Interviewer: The target is a lipocalin-like domain-containing protein from Lacihabitans: MRLIGSYIFLLFQIASCNSNSDDMVYSKRDTILGKWQLFETCISPGNACVLRKVKDGVIIEFKANGEYLVSNSNKGDGAFECGGKYEVFEIQTNPSQQAIEFRPSCNKALWTHRLVFNENNTININPLCIEECRYTFKPVD

The starting binder is a nanobody: EVQLVESGGGLVQAGESLRLSCAASGSIKNVFFTGWYRQPPGKQREGVAAIPSGRQIQYAESVKGRFAISKANAKNTVYLQMNSLRPEDTAVYYCKVQSKIGEYWGQGTQVTVSS

In silico complex, binder last:
Amino acid sequence: MRLIGSYIFLLFQIASCNSNSDDMVYSKRDTILGKWQLFETCISPGNACVLRKVKDGVIIEFKANGEYLVSNSNKGDGAFECGGKYEVFEIQTNPSQQAIEFRPSCNKALWTHRLVFNENNTININPLCIEECRYTFKPVD
Amino acid sequence: EVQLVESGGGLVQAGESLRLSCAASGSIKNVFFTGWYRQPPGKQREGVAAIPSGRQIQYAESVKGRFAISKANAKNTVYLQMNSLRPEDTAVYYCKVQSKIGEYWGQGTQVTVSS
Repeated sequence: MRLIGSYIFLLFQIASCNSNSDDMVYSKRDTILGKWQLFETCISPGNACVLRKVKDGVIIEFKANGEYLVSNSNKGDGAFECGGKYEVFEIQTNPSQQAIEFRPSCNKALWTHRLVFNENNTININPLCIEECRYTFKPVD
Repeated sequence: EVQLVESGGGLVQAGESLRLSCAASGSIKNVFFTGWYRQPPGKQREGVAAIPSGRQIQYAESVKGRFAISKANAKNTVYLQMNSLRPEDTAVYYCKVQSKIGEYWGQGTQVTVSS
């Protein structure tokens, strides 16, 4: 066994594995509990959606008691104008889809958004748009 | 189980109006999305108008100011009023309803706008 062969094998192994060592964010999970911050949207003005990074996006905290809190929100942010009550449910389609019903305390409306857990530990909380719209949230704490 | 049936399509001249109807065969509970989609010849299906939960009515940019969506809940019916029709509005029009128990699509109705 010579050093050159070991280095090539070692470099290949490092390149294969090194990008996934110790993530500083939340481990993958099937729940929305905790804090999430909007950091990216993709909203269609016609057909293809337009990707936009969001600076200082809304922060939503989902609590186990069915309450949610909001910070960095603006007036007119719909479900996220203020906090309130939430309920996660499944839409009985093939395949089934997850959704959240929001009941903000400040405007008395019911808001339904689609919920998707992404492989990179982000989530989508998407309003129901006639054209494509995606709102991507990262875990924070 | 519940079926959606579109009607009101047809052949019209540019500048004319049509009203599409979509009737459900029964009551659908817990509806949170009602909308109209269309598929132009040789193109992918695209959104036209919708009434999502929280009630912001939405329109595709290409139809704003010309089309109006409305509902008659007592009749389990959604409408699409289409004014100032253009040849580019030629498509098969579909209604869609989403509820907690499922997603429903109509069979479609043809709208053809001649110049």

Where do they meet?

Designer: The nanobody covers the target's strand residues F89, I91, T112 and R114, and its loop residues L110, L128, C129 and I130. Numbering runs sequentially along each chain, not by an antibody scheme. All structures and binding outcomes here are computed, and none is measured. Each variant is compared with the parent, the best design so far.

Interviewer: Binder K100, in CDR3, rests against target F89. Is the K100L variant predicted to strengthen or weaken binding?

Designer: Predicted to weaken it, so lysine stays. Leucine keeps the F89 contact and adds a backbone hydrogen bond with target Q92, but binder F32 loses touch with F89. That loss, or the missing charge, may outweigh the gains.

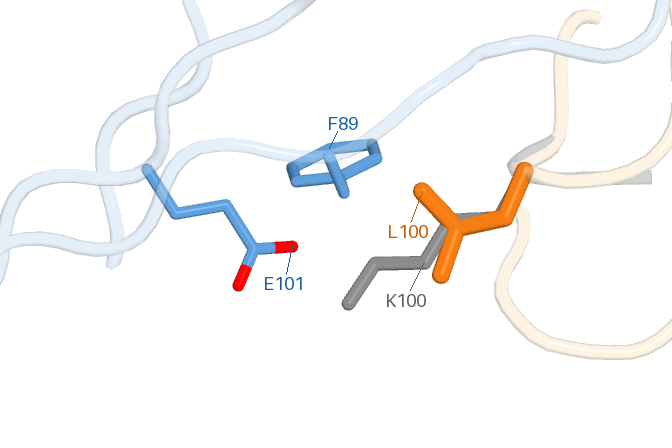
K100L near target F89 and E101, with the old side chain gray, the new one orange and target residues blue. Dashes in these pictures mark polar contacts in a single prediction; the discussion ignores those that don't recur across predictions.

Interviewer: In the binder's CDR2, G54 shares a backbone hydrogen bond with target L110, while R55 has no steady partner. Weaker or stronger: the binder with G54I and R55N?

Designer: Neither, as modelled, so the parent stands. I54 only grazes L110, and N55 finds no partner. Binder P52 gains contact with target L128 while binder Q58 loses its hydrogen bond there, so gains and losses may cancel.

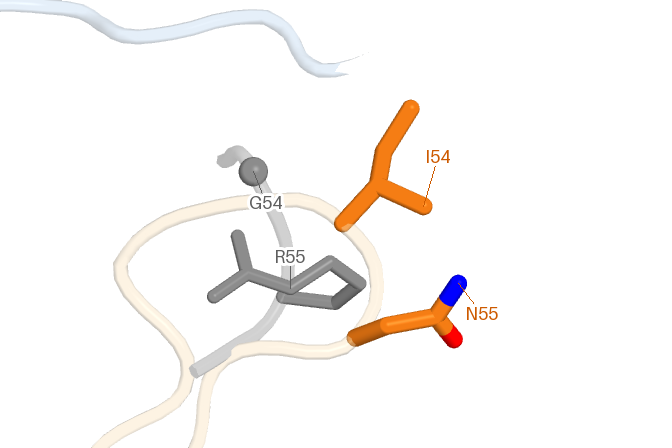
G54I and R55N, with the old binder laid onto the new pose and no target residue close enough to draw.

Interviewer: In CDR1, binder F32 lies against target F89, I91, T112 and L128, and binder F33 against L128. Does F32L with F33R weaken or strengthen binding?

Designer: It greatly weakens predicted binding, and the pair is dropped. No reliable pose emerges, so there are no contacts to read. Removing two rings and bringing a charge to a hydrophobic patch may be too much, but this variant cannot separate the changes.

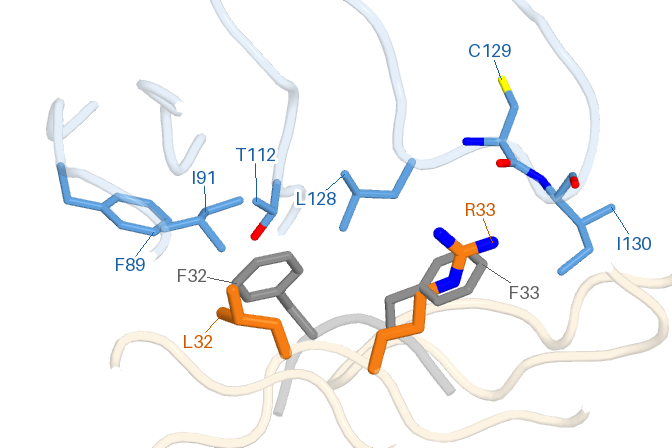
F32L and F33R with target F89, I91, T112, L128, C129 and I130.

Interviewer: Binder A50, in CDR2, touches target I130. Claim: the A50T variant and the parent bind about equally. True or false?

Designer: False; the variant is predicted to bind worse, and alanine stays. Threonine still touches I130, so the contacts don't explain it. Perhaps a branched side chain fits this spot poorly.

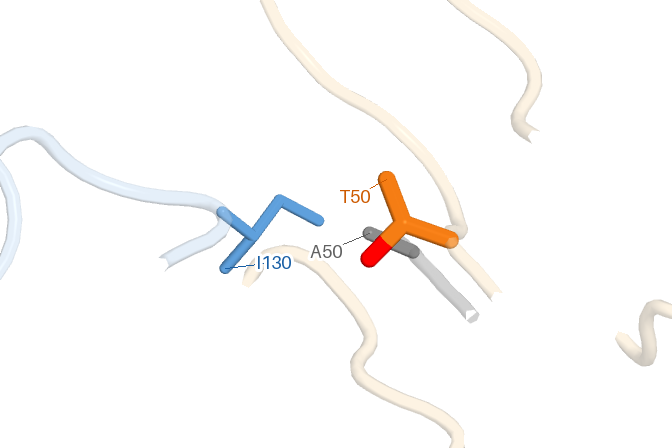
A50T beside target I130.

Interviewer: Binder Q98, in CDR3, hydrogen-bonds to target R114. Does the Q98L variant bind less well than the parent?

Designer: No, it is predicted to bind better and becomes the parent. Leucine gives up the hydrogen bond and settles against target I91. Covering that hydrophobic side chain is probably worth more than a polar bond that competes with water.

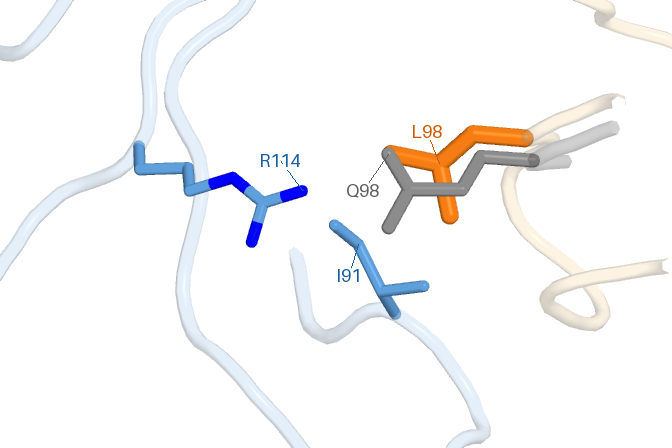
Q98L with target I91 and R114.

Interviewer: Binder F33 leans on target L128. Is F33S predicted to strengthen or weaken binding?

Designer: Predicted to weaken it, so phenylalanine remains. Serine hardly reaches L128, binder F32 loses that contact too, and binder G54 loses its bond to target L110. New contacts elsewhere apparently cannot make up for so short a side chain.

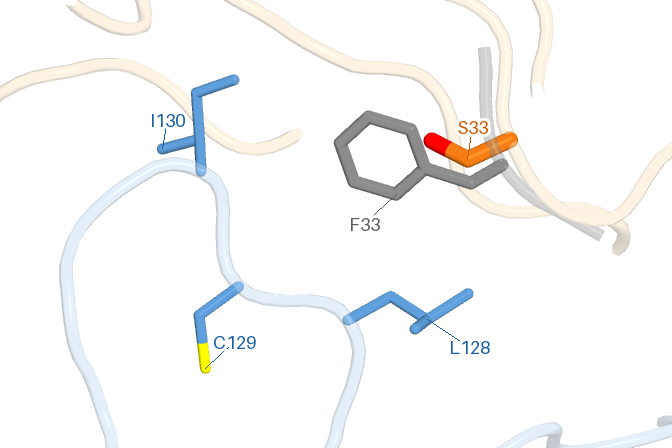
F33S with target L128, C129 and I130.

Interviewer: In CDR3, binder S99 brushes target I91, while binder K100 meets target F89 and bonds to the Q92 backbone. Weaker or stronger: the binder with S99T and K100L?

Designer: Weaker in the prediction, so neither is kept. Both new residues retain the old contacts, though binder F32 loses target L128. The result echoes K100L alone, which suggests lysine matters, but threonine's share is unknown.

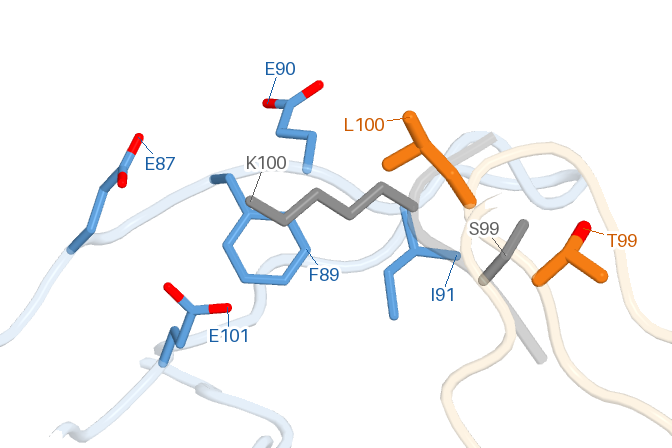
S99T and K100L with target E87, F89, E90, I91 and E101.

Interviewer: Binder F32 still contacts target F89, I91, T112 and L128. Does F32L alone weaken or strengthen binding?

Designer: It strengthens computed binding and joins Q98L in the parent. Leucine keeps all those contacts except L128, which binder L98 now covers, and binder F33 extends to target C129 and I130. The smaller residue may let its neighbors seat better, despite losing the bond from binder G54 to target L110. This casts suspicion on F33R in the earlier pair, although the parent differs.

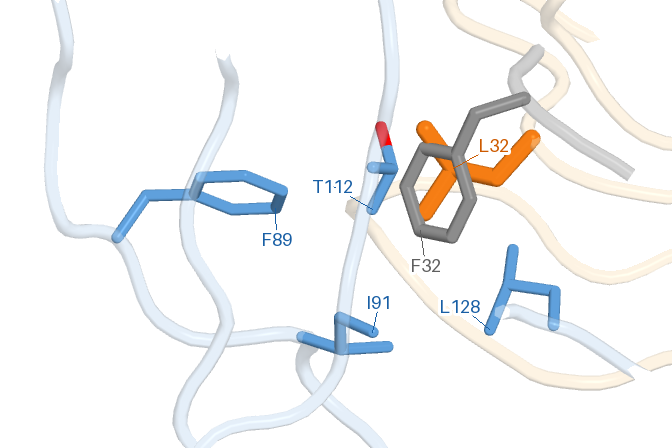
F32L with target F89, I91, T112 and L128.

Interviewer: Binder K96, in CDR3, sits near the like charge of target R114. Binder K100 contacts target F89 and Q92 and now forms a salt bridge with target E101. Claim: the variant with K96W and K100H binds about as well as the parent. True or false?

Designer: False; it is expected to bind worse, and both lysines stay. W96 only skims R114. H100 keeps F89 and Q92 but lacks the salt bridge, and the binder's framework residues Y37 and G47 lose hydrogen bonds to target I130 and E131. These losses plausibly outweigh any relief from repulsion.

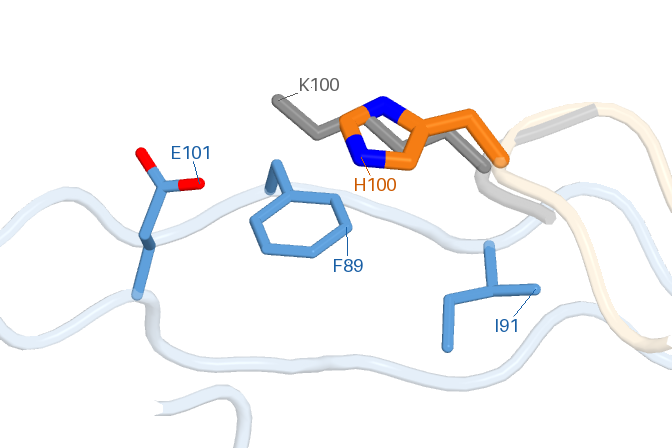
K100H with target F89, I91 and E101.

Interviewer: Binder L98 spans target I91 and L128. Does the L98Y variant bind less well than the parent?

Designer: Yes, less well by prediction, so leucine stays. Tyrosine keeps both contacts and adds a hydrogen bond to target Q97, so the contacts offer no explanation. Its bulkier, more polar side chain may suit the patch less.

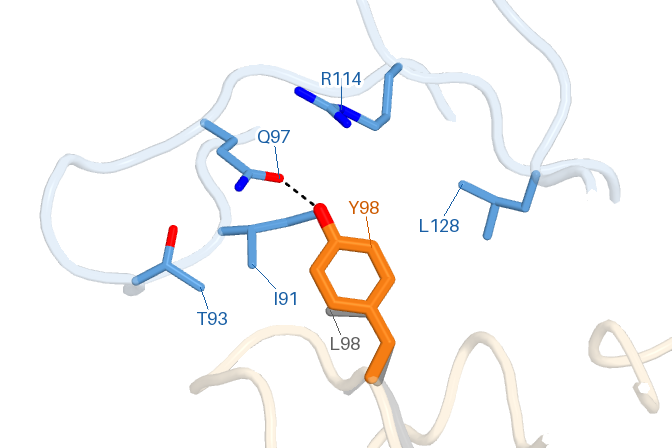
L98Y with target I91, T93, Q97, R114 and L128.

Interviewer: Binder F33 now lies along target L128, C129 and I130. Is F33Y predicted to strengthen or weaken binding?

Designer: Predicted to weaken it, and the parent stands. Tyrosine keeps only L128, and binder Y37 and G47 lose their hydrogen bonds to that loop. The added hydroxyl may shift how the loop sits against the binder.

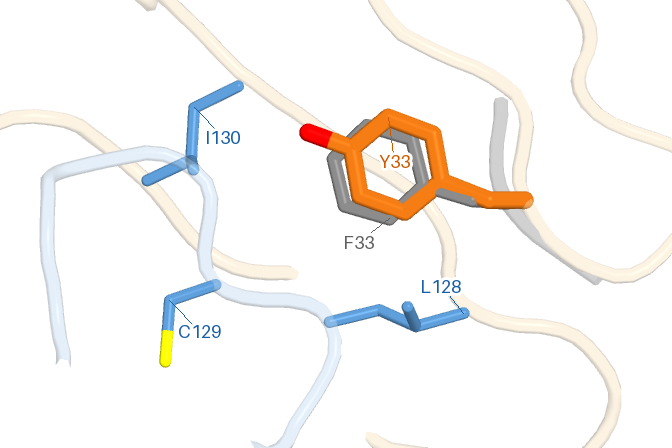
F33Y with target L128, C129 and I130.

Interviewer: Binder R55 has no steady contact, and binder I101, in CDR3, grazes target Q92. Weaker or stronger: the binder with R55D and I101E?

Designer: Stronger, as modelled, and both are carried forward. D55 rests against target W111, while the binder's new E101 still only grazes Q92. The added contact or the more negative charge may help, but neither change can take the credit alone.

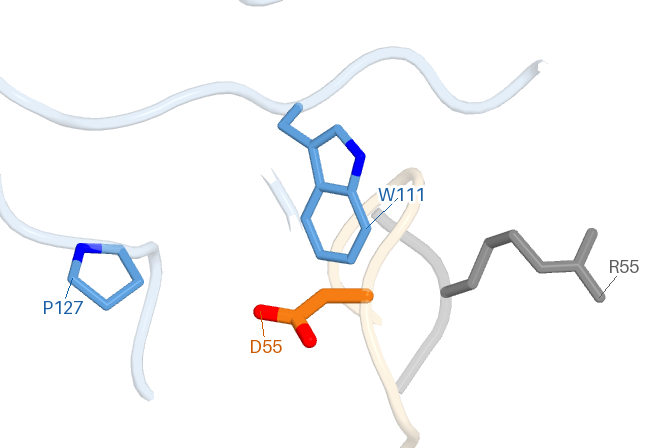
R55D with target W111 and P127, the old binder laid onto the new pose.

Interviewer: Binder G102, in CDR3, lightly touches target Q92 and T93. Does G102A weaken or strengthen binding?

Designer: Neither; predicted binding is steady, and glycine stays. Alanine makes the same faint contacts, so its methyl group probably finds little to cover.

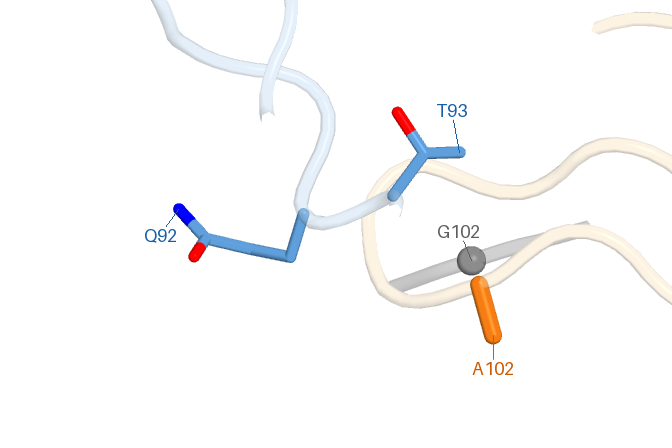
G102A with target Q92 and T93.

Interviewer: Binder F33 still covers target L128, C129 and I130. Claim: the F33Q variant and the parent bind about equally. True or false?

Designer: True, about equally in the prediction, so the parent is retained. Glutamine touches L128 and hydrogen-bonds to its backbone, while binder A60 and E61 gain contacts with target E131, and E61 with target P45. These may offset the lost packing, so a ring seems not to be essential.

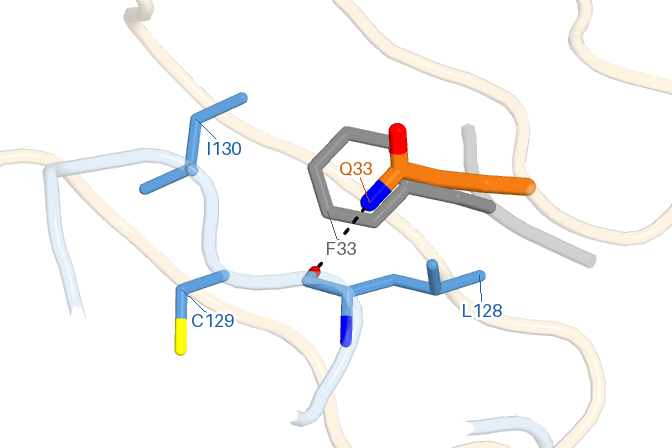
F33Q with target L128, C129 and I130.

Interviewer: Binder F33 lies on that same loop, and binder A50 meets target I130. Does the variant with F33H and A50V bind less well than the parent?

Designer: Yes, it is predicted to bind far less well, and neither is kept. H33 holds only L128. V50 still meets I130, but binder Y37 loses its packing there, and binder Q58 loses its hydrogen bond to L128. Valine may crowd the loop while histidine covers less of it, though their effects are not separated.

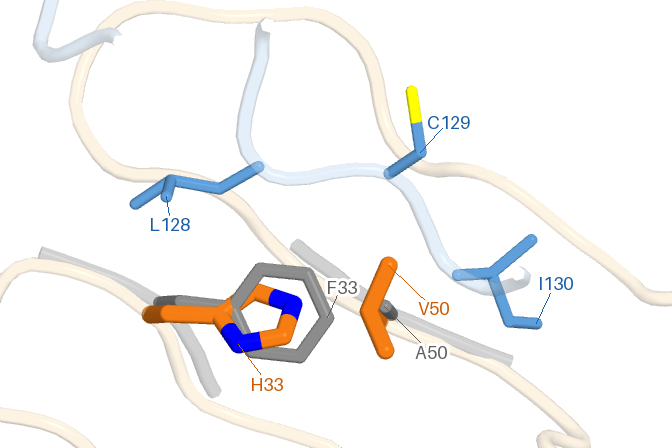
F33H and A50V with target L128, C129 and I130.

Interviewer: Which design comes out best overall?

Designer: The one carrying F32L, R55D, Q98L and I101E: EVQLVESGGGLVQAGESLRLSCAASGSIKNVLFTGWYRQPPGKQREGVAAIPSGDQIQYAESVKGRFAISKANAKNTVYLQMNSLRPEDTAVYYCKVLSKEGEYWGQGTQVTVSS

It is predicted to bind far better than the start, with a confidently modelled interface.

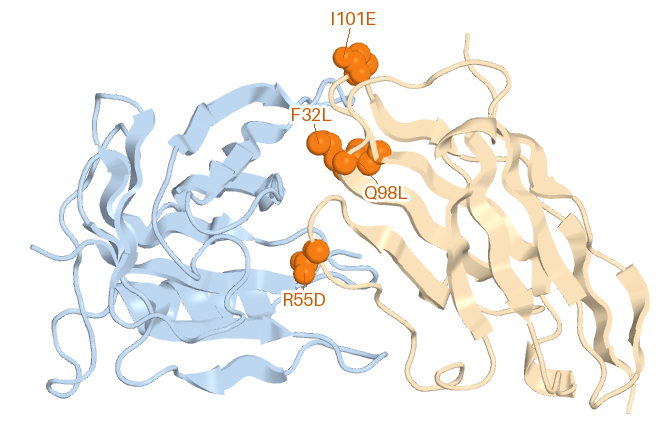
The whole final complex, with the target pale blue, the binder pale orange and side chains that differ from the start as orange spheres.

Interviewer: What does this target want from a binder?

Designer: The predictions favor leucines at binder positions 32 and 98, covering target F89, I91, T112 and L128 more successfully than the aromatic alternatives tried. They favor lysine at binder 100, which can both lie against target F89 and pair with target E101. The binder's acidic D55 and E101 are favored as a pair.

Along the target loop from L128 to E131, they favor a small alanine at binder 50 and phenylalanine at 33, with glutamine about equal there, supported by hydrogen bonds from binder Y37, G47 and Q58 to the loop.

In the binder, they argue against serine or tyrosine at 33, threonine at 50 and giving up K100. Arginine or histidine at 33 and valine at 50 are also suspect, though seen only in paired changes.